# Mutating an antibody against a YhzD-like protein

The target is a YhzD-like protein from Bacillales: MYHMTVFDLDGKVLYDEVLHANTDQEAKKVGYAWLSEHNHEDKPHRIFHTTGRLVSFKPHSFQLHQAKSS

The starting antibody Fv, numbered sequentially along each chain: VH: EVQLVESGGDLVKPGGSLKLSCAASRFTFSRYSMSWVRQTPDKRLEWVATILGFVDITYYPDSVKGRFTISRDNAKNTLYLQMSSLRSEDTAMYYCARNERSAMAYWGQGTSVTVSS VL: DVVMTQTPLSLPVSLGDQASISCRSSQSLLLLFGGSSLHWYLQKPGQSPKVLMYKASNRASGVSDRFSGSGSGTDFTLKISRVEAEDLGVYFCSQTYSLPYTFGAGTKLELK

A model of the two together, with the target as the first chain:
């Protein structure tokens, strides 16, 4: 069983769902289709097998103009 | 608002084939996962098929796998369900739905399929 | 397959009553951040189903705040604080945690 989480750039949870897939490659296909559906390809995400094995990971991209805390 | 209109329901004999259509409007069709759900004469709801947006990945329960094919034509904003080897237990009202947050968020009005000798 | 069990199957009420509908799943539907992949639908007489609640407790757009959902994992409840005539119909729960997606048998909310 696979799972995907997606976060906004501010850390808000945008997605928390099971991905219905039988292989790592299929899980990435399903997860990336969701990102495209919602225009969230630029958002941090994780895809993992429920045993804990990481399948896909995108960290928050650093942008100098995105710092909100002073 | 989302609009979904099913068509193509008919009376067919067991072993027959039928193709259902769902015309979608008032949203960007290609972006959304779409499903078929049926309501049998006893009023129970049964999920029939899902097709993802952006990719050709489809899902089916074992009850229809190998007999039914969900497909979409994004240029025509139309969802399809090709049914073959129909059985009496396939008799139902067939609904087209747009998925949202994994749920069946928006439903059409349905099209009736009767499989009888 | 995940079996969804609704109780009661028929719920007679008077207008203005509170109503409570239960849904139980044969396995946990719990997600990582505390949500559950359980949804509620209402089918009014002569109509197609309409989504009422997402992920146990999140009302769909345009749904009255008289509706509230609670529960997580395997046990879920839909409550109506004051039943109105437009609330009558059949309520279904469903899960999208595991394939195949499955529905409860429905709870018919009807006048006494």
């Amino acid at each position: 069983m696979y799972h995907m989480t997606v976060f906004d750039l501010d850390g808000k949870v945008l997605y928390d769902e099971v991905l219905h897939a039988n292989t790592d490659q299929e899980a990435k296909k399903v997860g990336y289709a969701w990102l495209s559906e919602h225009n969230h390809e630029d958002k941090p995400h994780r895809i993992f097998h429920t045993t804990g094995r990481l399948v896909s990971f995108k960290p928050h991209s650093f942008q100098l103009h995105q710092a909100k805390s002073s | 608002e989302v609009q979904l209109v099913e068509s193509g329901g008919d009376l067919v004999k067991p072993g027959g084939s039928l193709k259902l259509s769902c015309a979608a409007s008032r949203f960007t069709f290609s972006r959304y996962s779409m499903s078929w759900v049926r309501q049998t004469p006893d009023k129970r709801l049964e999920w029939v098929a899902t097709i993802l947006g952006f990719v050709d990945i489809t899902y089916y329960p074992d009850s229809v796998k190998g007999r039914f094919t969900i497909s979409r034509d994004n240029a025509k904003n139309t969802l399809y369900l090709q049914m073959s080897s129909l059985r009496s237990e396939d008799t139902a009202m067939y609904y087209c739905a747009r998925n949202e947050r994994s749920a069946m968020a928006y439903w059409g009005q349905g099209t009736s399929v009767t499989v009888s000798s | 397959d995940v079996v969804m069990t609704q109780t009661p199957l028929s719920l007679p009420v008077s207008l203005g009553d509170q109503a409570s509908i239960s849904c139980r799943s044969s396995q946990s539907l719990l997600l990582l951040f505390g949500g559950s992949s359980l949804h509620w639908y209402l089918q009014k007489p002569g109509q197609s189903p309409k989504v009422l609640m997402y992920k146990a407790s999140n009302r769909a757009s345009g749904v009255s705040d008289r509706f509230s959902g609670s529960g997580s994992g395997t046990d879920f409840t839909l409550k109506i604080s004051r039943v109105e005539a437009e609330d009558l119909g059949v309520y279904f729960c469903s899960q999208t945690y595991s394939l195949p997606y499955t529905f409860g048998a429905g709870t018919k909310l009807e006048l006494k």

All structures and binding effects here are predicted by computation, and none has been measured.

Mutant 1. Light-chain F33I and Y97G together are predicted to impair binding severely relative to the starting design. Light-chain Phe33, in CDR-L1, lies against the target's Thr5, Phe7, Val13 and Asp16, and its backbone hydrogen-bonds to Asp16. Light-chain Tyr97, in CDR-L3, covers the target's Met1 and Val18. The mutant cannot be placed reliably on the target, so its contacts are unknown. Removing two broad aromatic surfaces is a plausible cause, though their shares cannot be separated.

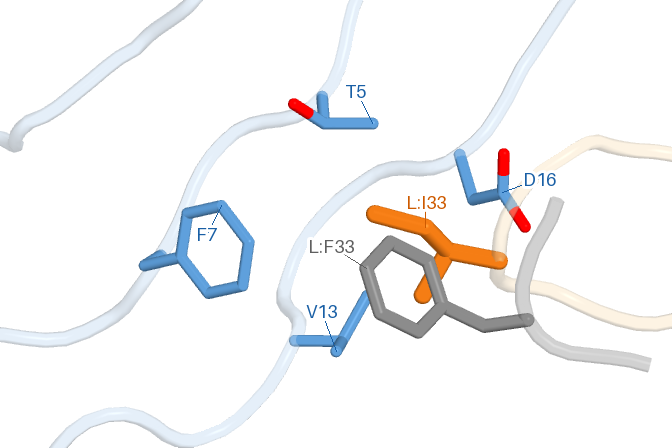
Light-chain F33I, laid onto the starting pose beside target Thr5, Phe7, Val13 and Asp16, with the old side chain gray, the new one orange and the target's residues blue. Only one of the repeated predictions is pictured each time, with dashes for its possible hydrogen bonds; the text counts only contacts that most of the models share.

Mutant 2. Heavy-chain Y32F is predicted to leave binding about the same. This CDR-H1 residue only grazes the target's Glu37, with or without its hydroxyl, which suggests that the group contributes little. Heavy-chain Val55 picks up a contact with the target's Lys29, to no evident benefit, and the starting design remains the current lead.

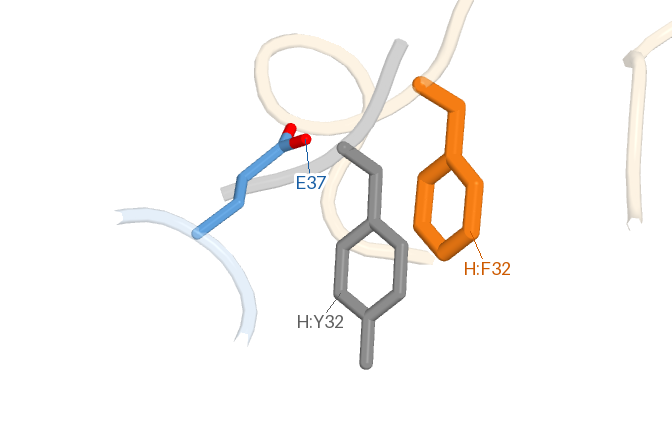
Heavy-chain Y32F with target Glu37.

Mutant 3. Combining heavy-chain Y32W and Y59P is predicted to impair binding greatly. While heavy-chain Tyr32 is peripheral, heavy-chain Tyr59 in CDR-H2 rests against the target's His20 and hydrogen-bonds to its backbone. No dependable binding mode emerges for the mutant. Proline cannot reproduce the tyrosine's reach or hydroxyl and may distort the backbone, but the bulky tryptophan could also contribute.

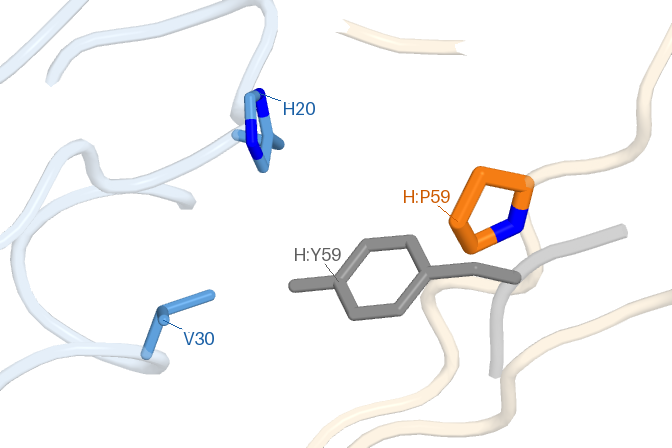
Heavy-chain Y59P with target His20 and Val30.

Mutant 4. With light-chain L32F, predicted binding is essentially unchanged. Leucine at this CDR-L1 position nestles against the target's His3 and Phe48 and makes a backbone hydrogen bond to Asp16. Phenylalanine keeps all of this and also reaches Thr5. Elsewhere, light-chain Leu31 gains the target's His3 and heavy-chain Val55 gains Lys29, while light-chain Ser37 loses its hydrogen bond to Glu17. The gains and the loss may cancel, and the substitution is not kept.

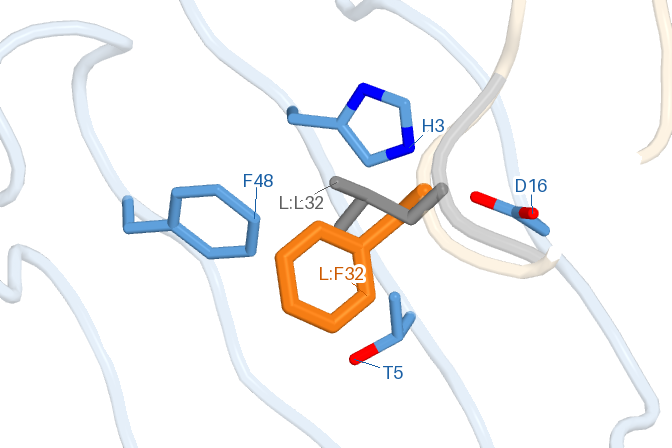
Light-chain L32F with target His3, Thr5, Asp16 and Phe48.

Mutant 5. Heavy-chain S102F makes no appreciable difference to predicted binding. The serine, in CDR-H3, is at the edge of contact with the target's Glu17. Phenylalanine skims Tyr15, Glu17 and Val18 without settling against any of them, so it probably buries too little surface to help. The serine stays.

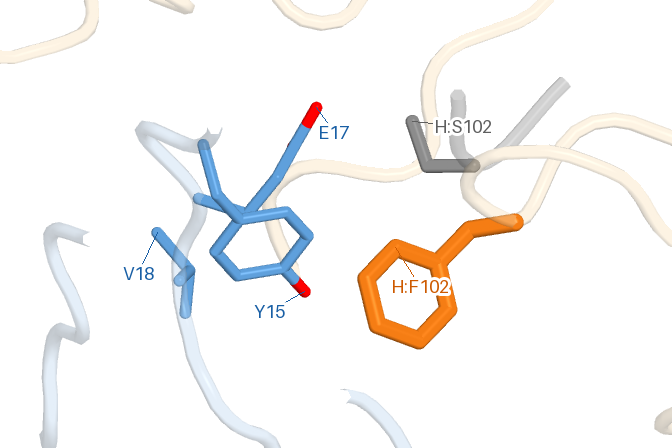
Heavy-chain S102F with target Tyr15, Glu17 and Val18.

Mutant 6. The heavy-chain pair F54W and Y59T is predicted to impair binding. In the current lead, heavy-chain Phe54 in CDR-H2 leans on Ser36 and Glu37 of a target helix, and heavy-chain Tyr59 holds the target's His20. The mutant's placement is too uncertain to read contacts from. Tryptophan may be too large for the helix surface, or threonine too short to reach the His20 backbone, or both.

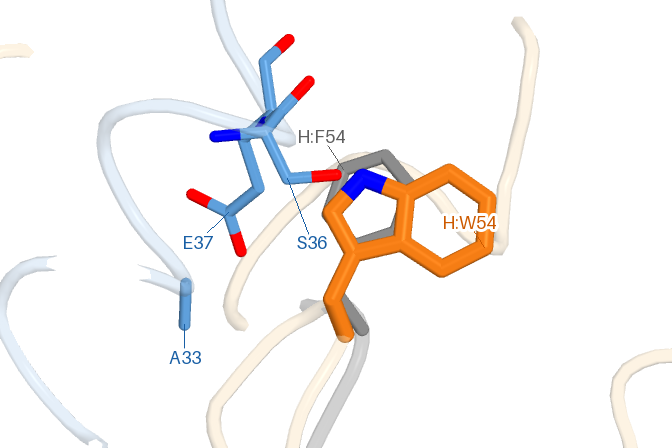
Heavy-chain F54W with target Ala33, Ser36 and Glu37.

Mutant 7. Heavy-chain V55T with light-chain Y97N is predicted to impair binding sharply. Heavy-chain Val55 in CDR-H2 sits against the target's Ala33, and light-chain Tyr97 against Met1 and Val18. Again there is no trustworthy model of the complex. Both substitutions put more polar groups opposite nonpolar side chains, where they might shed water without finding a hydrogen-bond partner, but neither can be singled out.

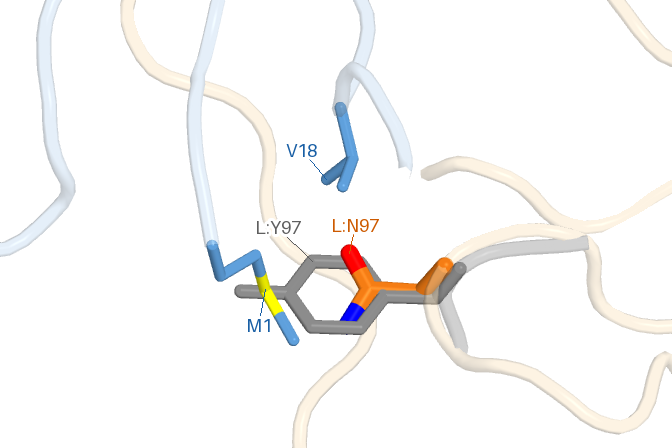
Light-chain Y97N with target Met1 and Val18.

Mutant 8. Heavy-chain G53A is predicted to improve binding, and this mutant becomes the current lead. The glycine, in CDR-H2, makes only glancing contact with the target's Ala33, and alanine adds a similarly faint touch on Glu37. Such light contacts hardly explain the gain. The methyl group may fill a small gap, or it may steady the loop, since alanine allows fewer backbone conformations than glycine.

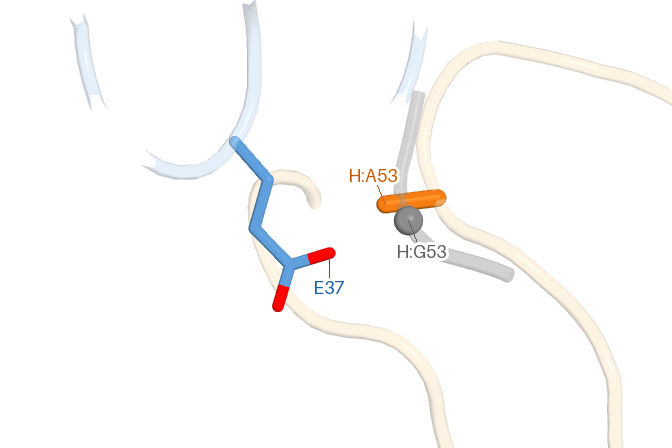
Heavy-chain G53A with target Glu37.

Mutant 9. Predicted binding is impaired by heavy-chain R31S. The arginine reaches out from CDR-H1 to hydrogen-bond with the backbone of the target's Ser36 and with Asn39, just beyond the helix. Serine makes neither bond and merely brushes Glu37. Being polar is apparently not enough here, as the side chain also needs the length to reach its partners. The arginine is retained.

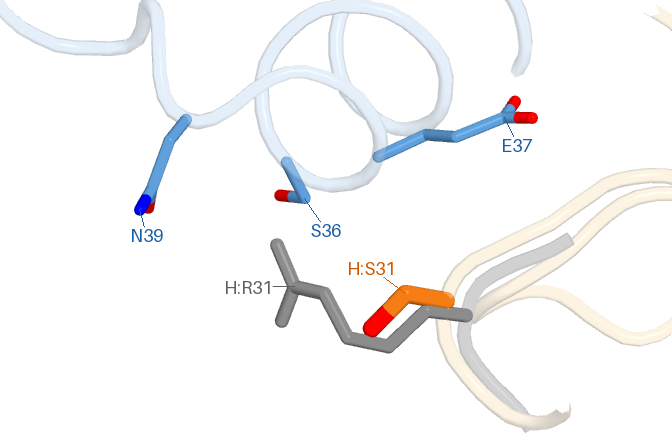
Heavy-chain R31S with target Ser36, Glu37 and Asn39.

Mutant 10. Light-chain L32K and S98E together are predicted to impair binding. Like the leucine, the lysine contacts the target's His3 and Phe48 and keeps the backbone hydrogen bond to Asp16, and it adds Thr5. In CDR-L3, the serine only just meets the target's His20, while glutamate grazes both Met1 and His20. No lost contact accounts for the result. Neither new charge forms a salt bridge, so partly burying one or both may carry a cost.

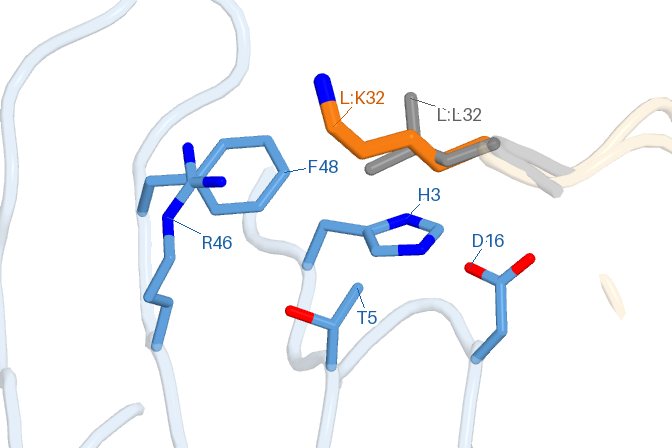
Light-chain L32K with target His3, Thr5, Asp16, Arg46 and Phe48.

Mutant 11. Heavy-chain S33R is predicted to improve binding and joins G53A in the current lead. Serine at this CDR-H1 position hydrogen-bonds to the target's Glu37. Arginine instead lies against that glutamate and forms a salt bridge with it, and heavy-chain Ala53 now makes firm contact with Glu37 too. The likely advantage is that this new charge has an opposite charge to pair with, on a side chain long enough to add packing.

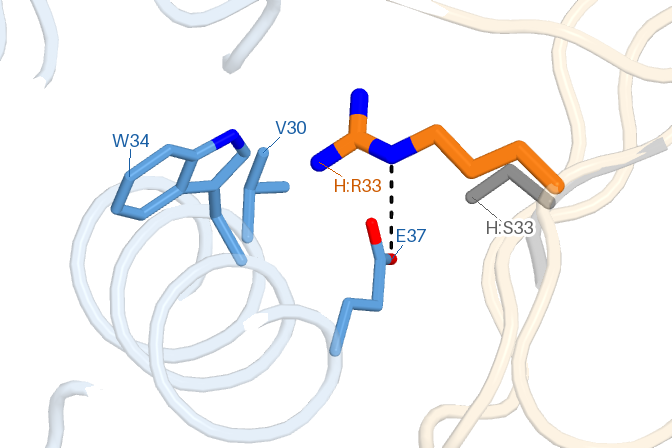
Heavy-chain S33R with target Val30, Trp34 and Glu37.

Mutant 12. Heavy-chain Y32N and R101N are jointly predicted to improve binding, and both are carried into the current lead. Heavy-chain position 32 has no persistent target contact before or after, and position 101 in CDR-H3 stays on the fringe of the target's Glu17 as either residue. The only new contact is between light-chain Leu31 and the target's His3. That leaves the gain largely unexplained. An indirect effect on loop shape is possible, and neither substitution can take the credit alone.

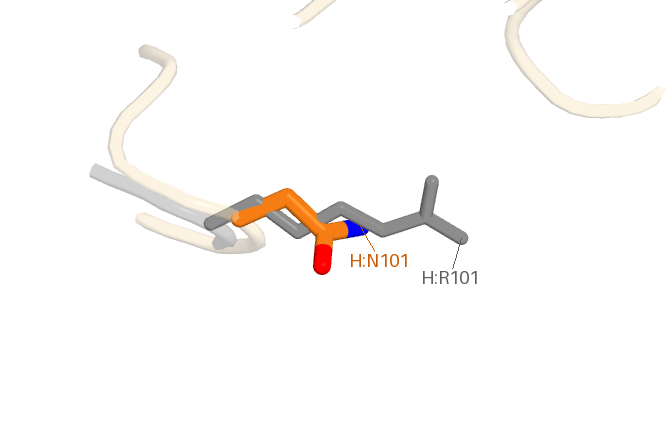
Heavy-chain R101N, with no target residue close enough to be drawn.

Mutant 13. Heavy-chain Y59H is predicted to impair binding. The new histidine still rests against the target's His20, but the hydrogen bond to that residue's backbone disappears. A ring alone therefore seems insufficient, and tyrosine's longer reach and terminal hydroxyl probably matter. This fits the earlier mutants with proline or threonine here, although each of those carries a second substitution.

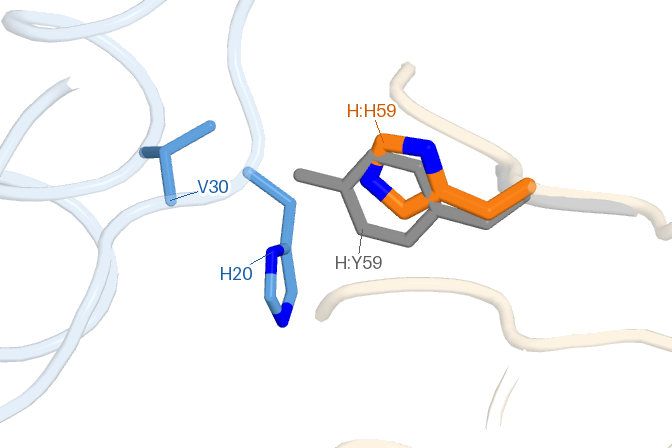
Heavy-chain Y59H with target His20 and Val30.

Mutant 14. Heavy-chain R33I plus light-chain L32F is predicted to impair binding markedly. Isoleucine gives up the salt bridge and scarcely reaches the target's Glu37, and heavy-chain Ala53 loses its hold on that residue as well. The light-chain phenylalanine keeps the target's Phe48 and the backbone bond to Asp16, but trades His3 for Thr5. Since L32F alone is about neutral in the starting design, losing the arginine is the likelier cause, though the background has changed since that comparison.

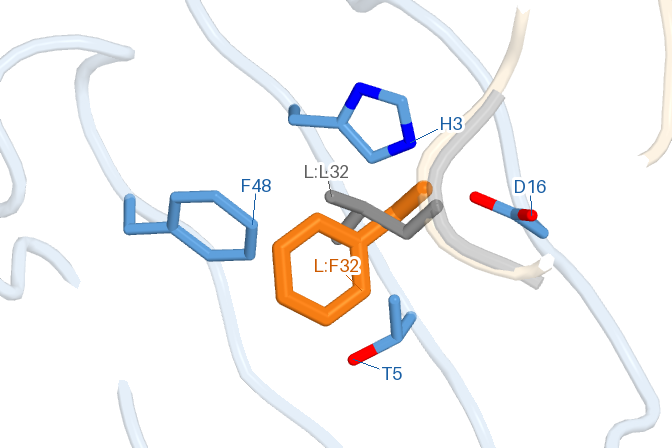
Light-chain L32F with target His3, Thr5, Asp16 and Phe48.

Mutant 15. On its own, light-chain F33P is predicted to impair binding severely. Proline loses the target's Phe7 and Val13, retains only faint contact with Thr5 and Asp16, and no longer hydrogen-bonds to Asp16. The damage spreads along CDR-L1: light-chain Leu31 loses Asp16, and light-chain Leu32 loses both His3 and its own backbone bond to Asp16. Proline has no aromatic ring or backbone NH, so it probably spoils the packing and the loop's hydrogen bonding at once.

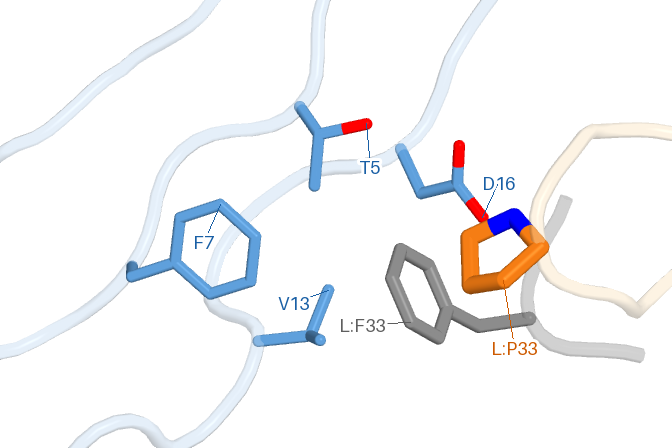
Light-chain F33P with target Thr5, Phe7, Val13 and Asp16.

Mutant 16. Light-chain F33W with Y97D is predicted to impair binding greatly. Tryptophan preserves the contacts with the target's Phe7, Val13 and Asp16, including the backbone hydrogen bond, but loses Thr5. Aspartate abandons the target's Met1 and only brushes Val18 and His20. Light-chain Leu31 also lets go of His3 and Glu17, and light-chain Ser37 loses its hydrogen bond to Glu17. A charge may suit the nonpolar Met1 and Val18 patch poorly, and the larger ring may shift CDR-L1, but the two effects cannot be untangled.

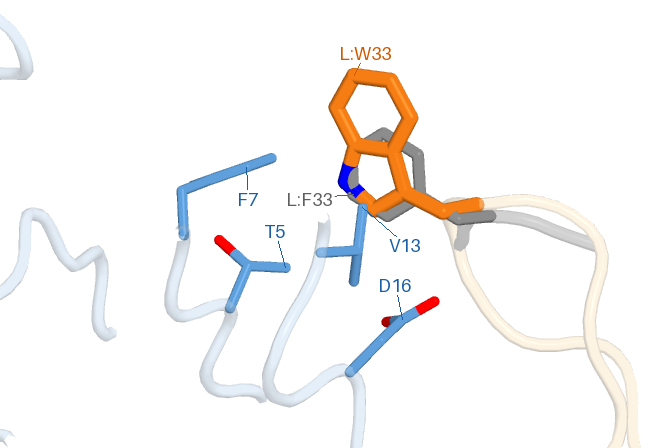
Light-chain F33W with target Thr5, Phe7, Val13 and Asp16.

The best design overall is mutant 12, which carries heavy-chain Y32N, S33R, G53A and R101N with an unchanged light chain. Its complex is modelled with confidence, and it is predicted to bind far better than the starting design.

Its sequence is: VH: EVQLVESGGDLVKPGGSLKLSCAASRFTFSRNRMSWVRQTPDKRLEWVATILAFVDITYYPDSVKGRFTISRDNAKNTLYLQMSSLRSEDTAMYYCARNENSAMAYWGQGTSVTVSS VL: DVVMTQTPLSLPVSLGDQASISCRSSQSLLLLFGGSSLHWYLQKPGQSPKVLMYKASNRASGVSDRFSGSGSGTDFTLKISRVEAEDLGVYFCSQTYSLPYTFGAGTKLELK

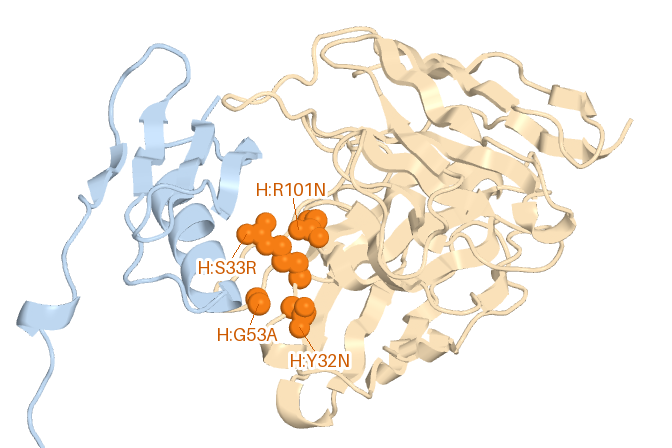
The whole final complex, with the target pale blue, the binder pale orange and the side chains that differ from the start as orange spheres.

Along the target's helix, the predictions favor long, positively charged side chains with defined partners: heavy-chain Arg33 for Glu37, and heavy-chain Arg31 for the Ser36 backbone and Asn39. Heavy-chain position 53 does better with alanine than glycine. Around it, heavy-chain Leu52, Phe54, Val55 and Ile57 supply nonpolar cover from the target's Lys29 to Glu37, although their individual contributions are not isolated. At the target's His20 the predictions favor heavy-chain Tyr59, which offers both packing and a hydrogen bond, with light-chain Leu99 and Tyr101 alongside.

On the target's strands, the favored arrangement keeps light-chain Phe33 against Thr5, Phe7 and Val13, and a CDR-L1 backbone able to hydrogen-bond to Asp16. Light-chain position 32 accepts leucine or, in the starting design, phenylalanine. Light-chain Ser37 and Lys55 provide polar partners for the target's Glu17. Light-chain Tyr97 covers Met1 and Val18, and every mutant replacing it fares far worse, though always with a second substitution present.

The predictions argue against proline at light-chain position 33, shortening either heavy-chain arginine that grips the helix region, and giving up the heavy-chain Tyr59 hydrogen bond. More tentatively, they discourage unpaired charges near nonpolar patches, and they show no reward for extra bulk that only skims the target.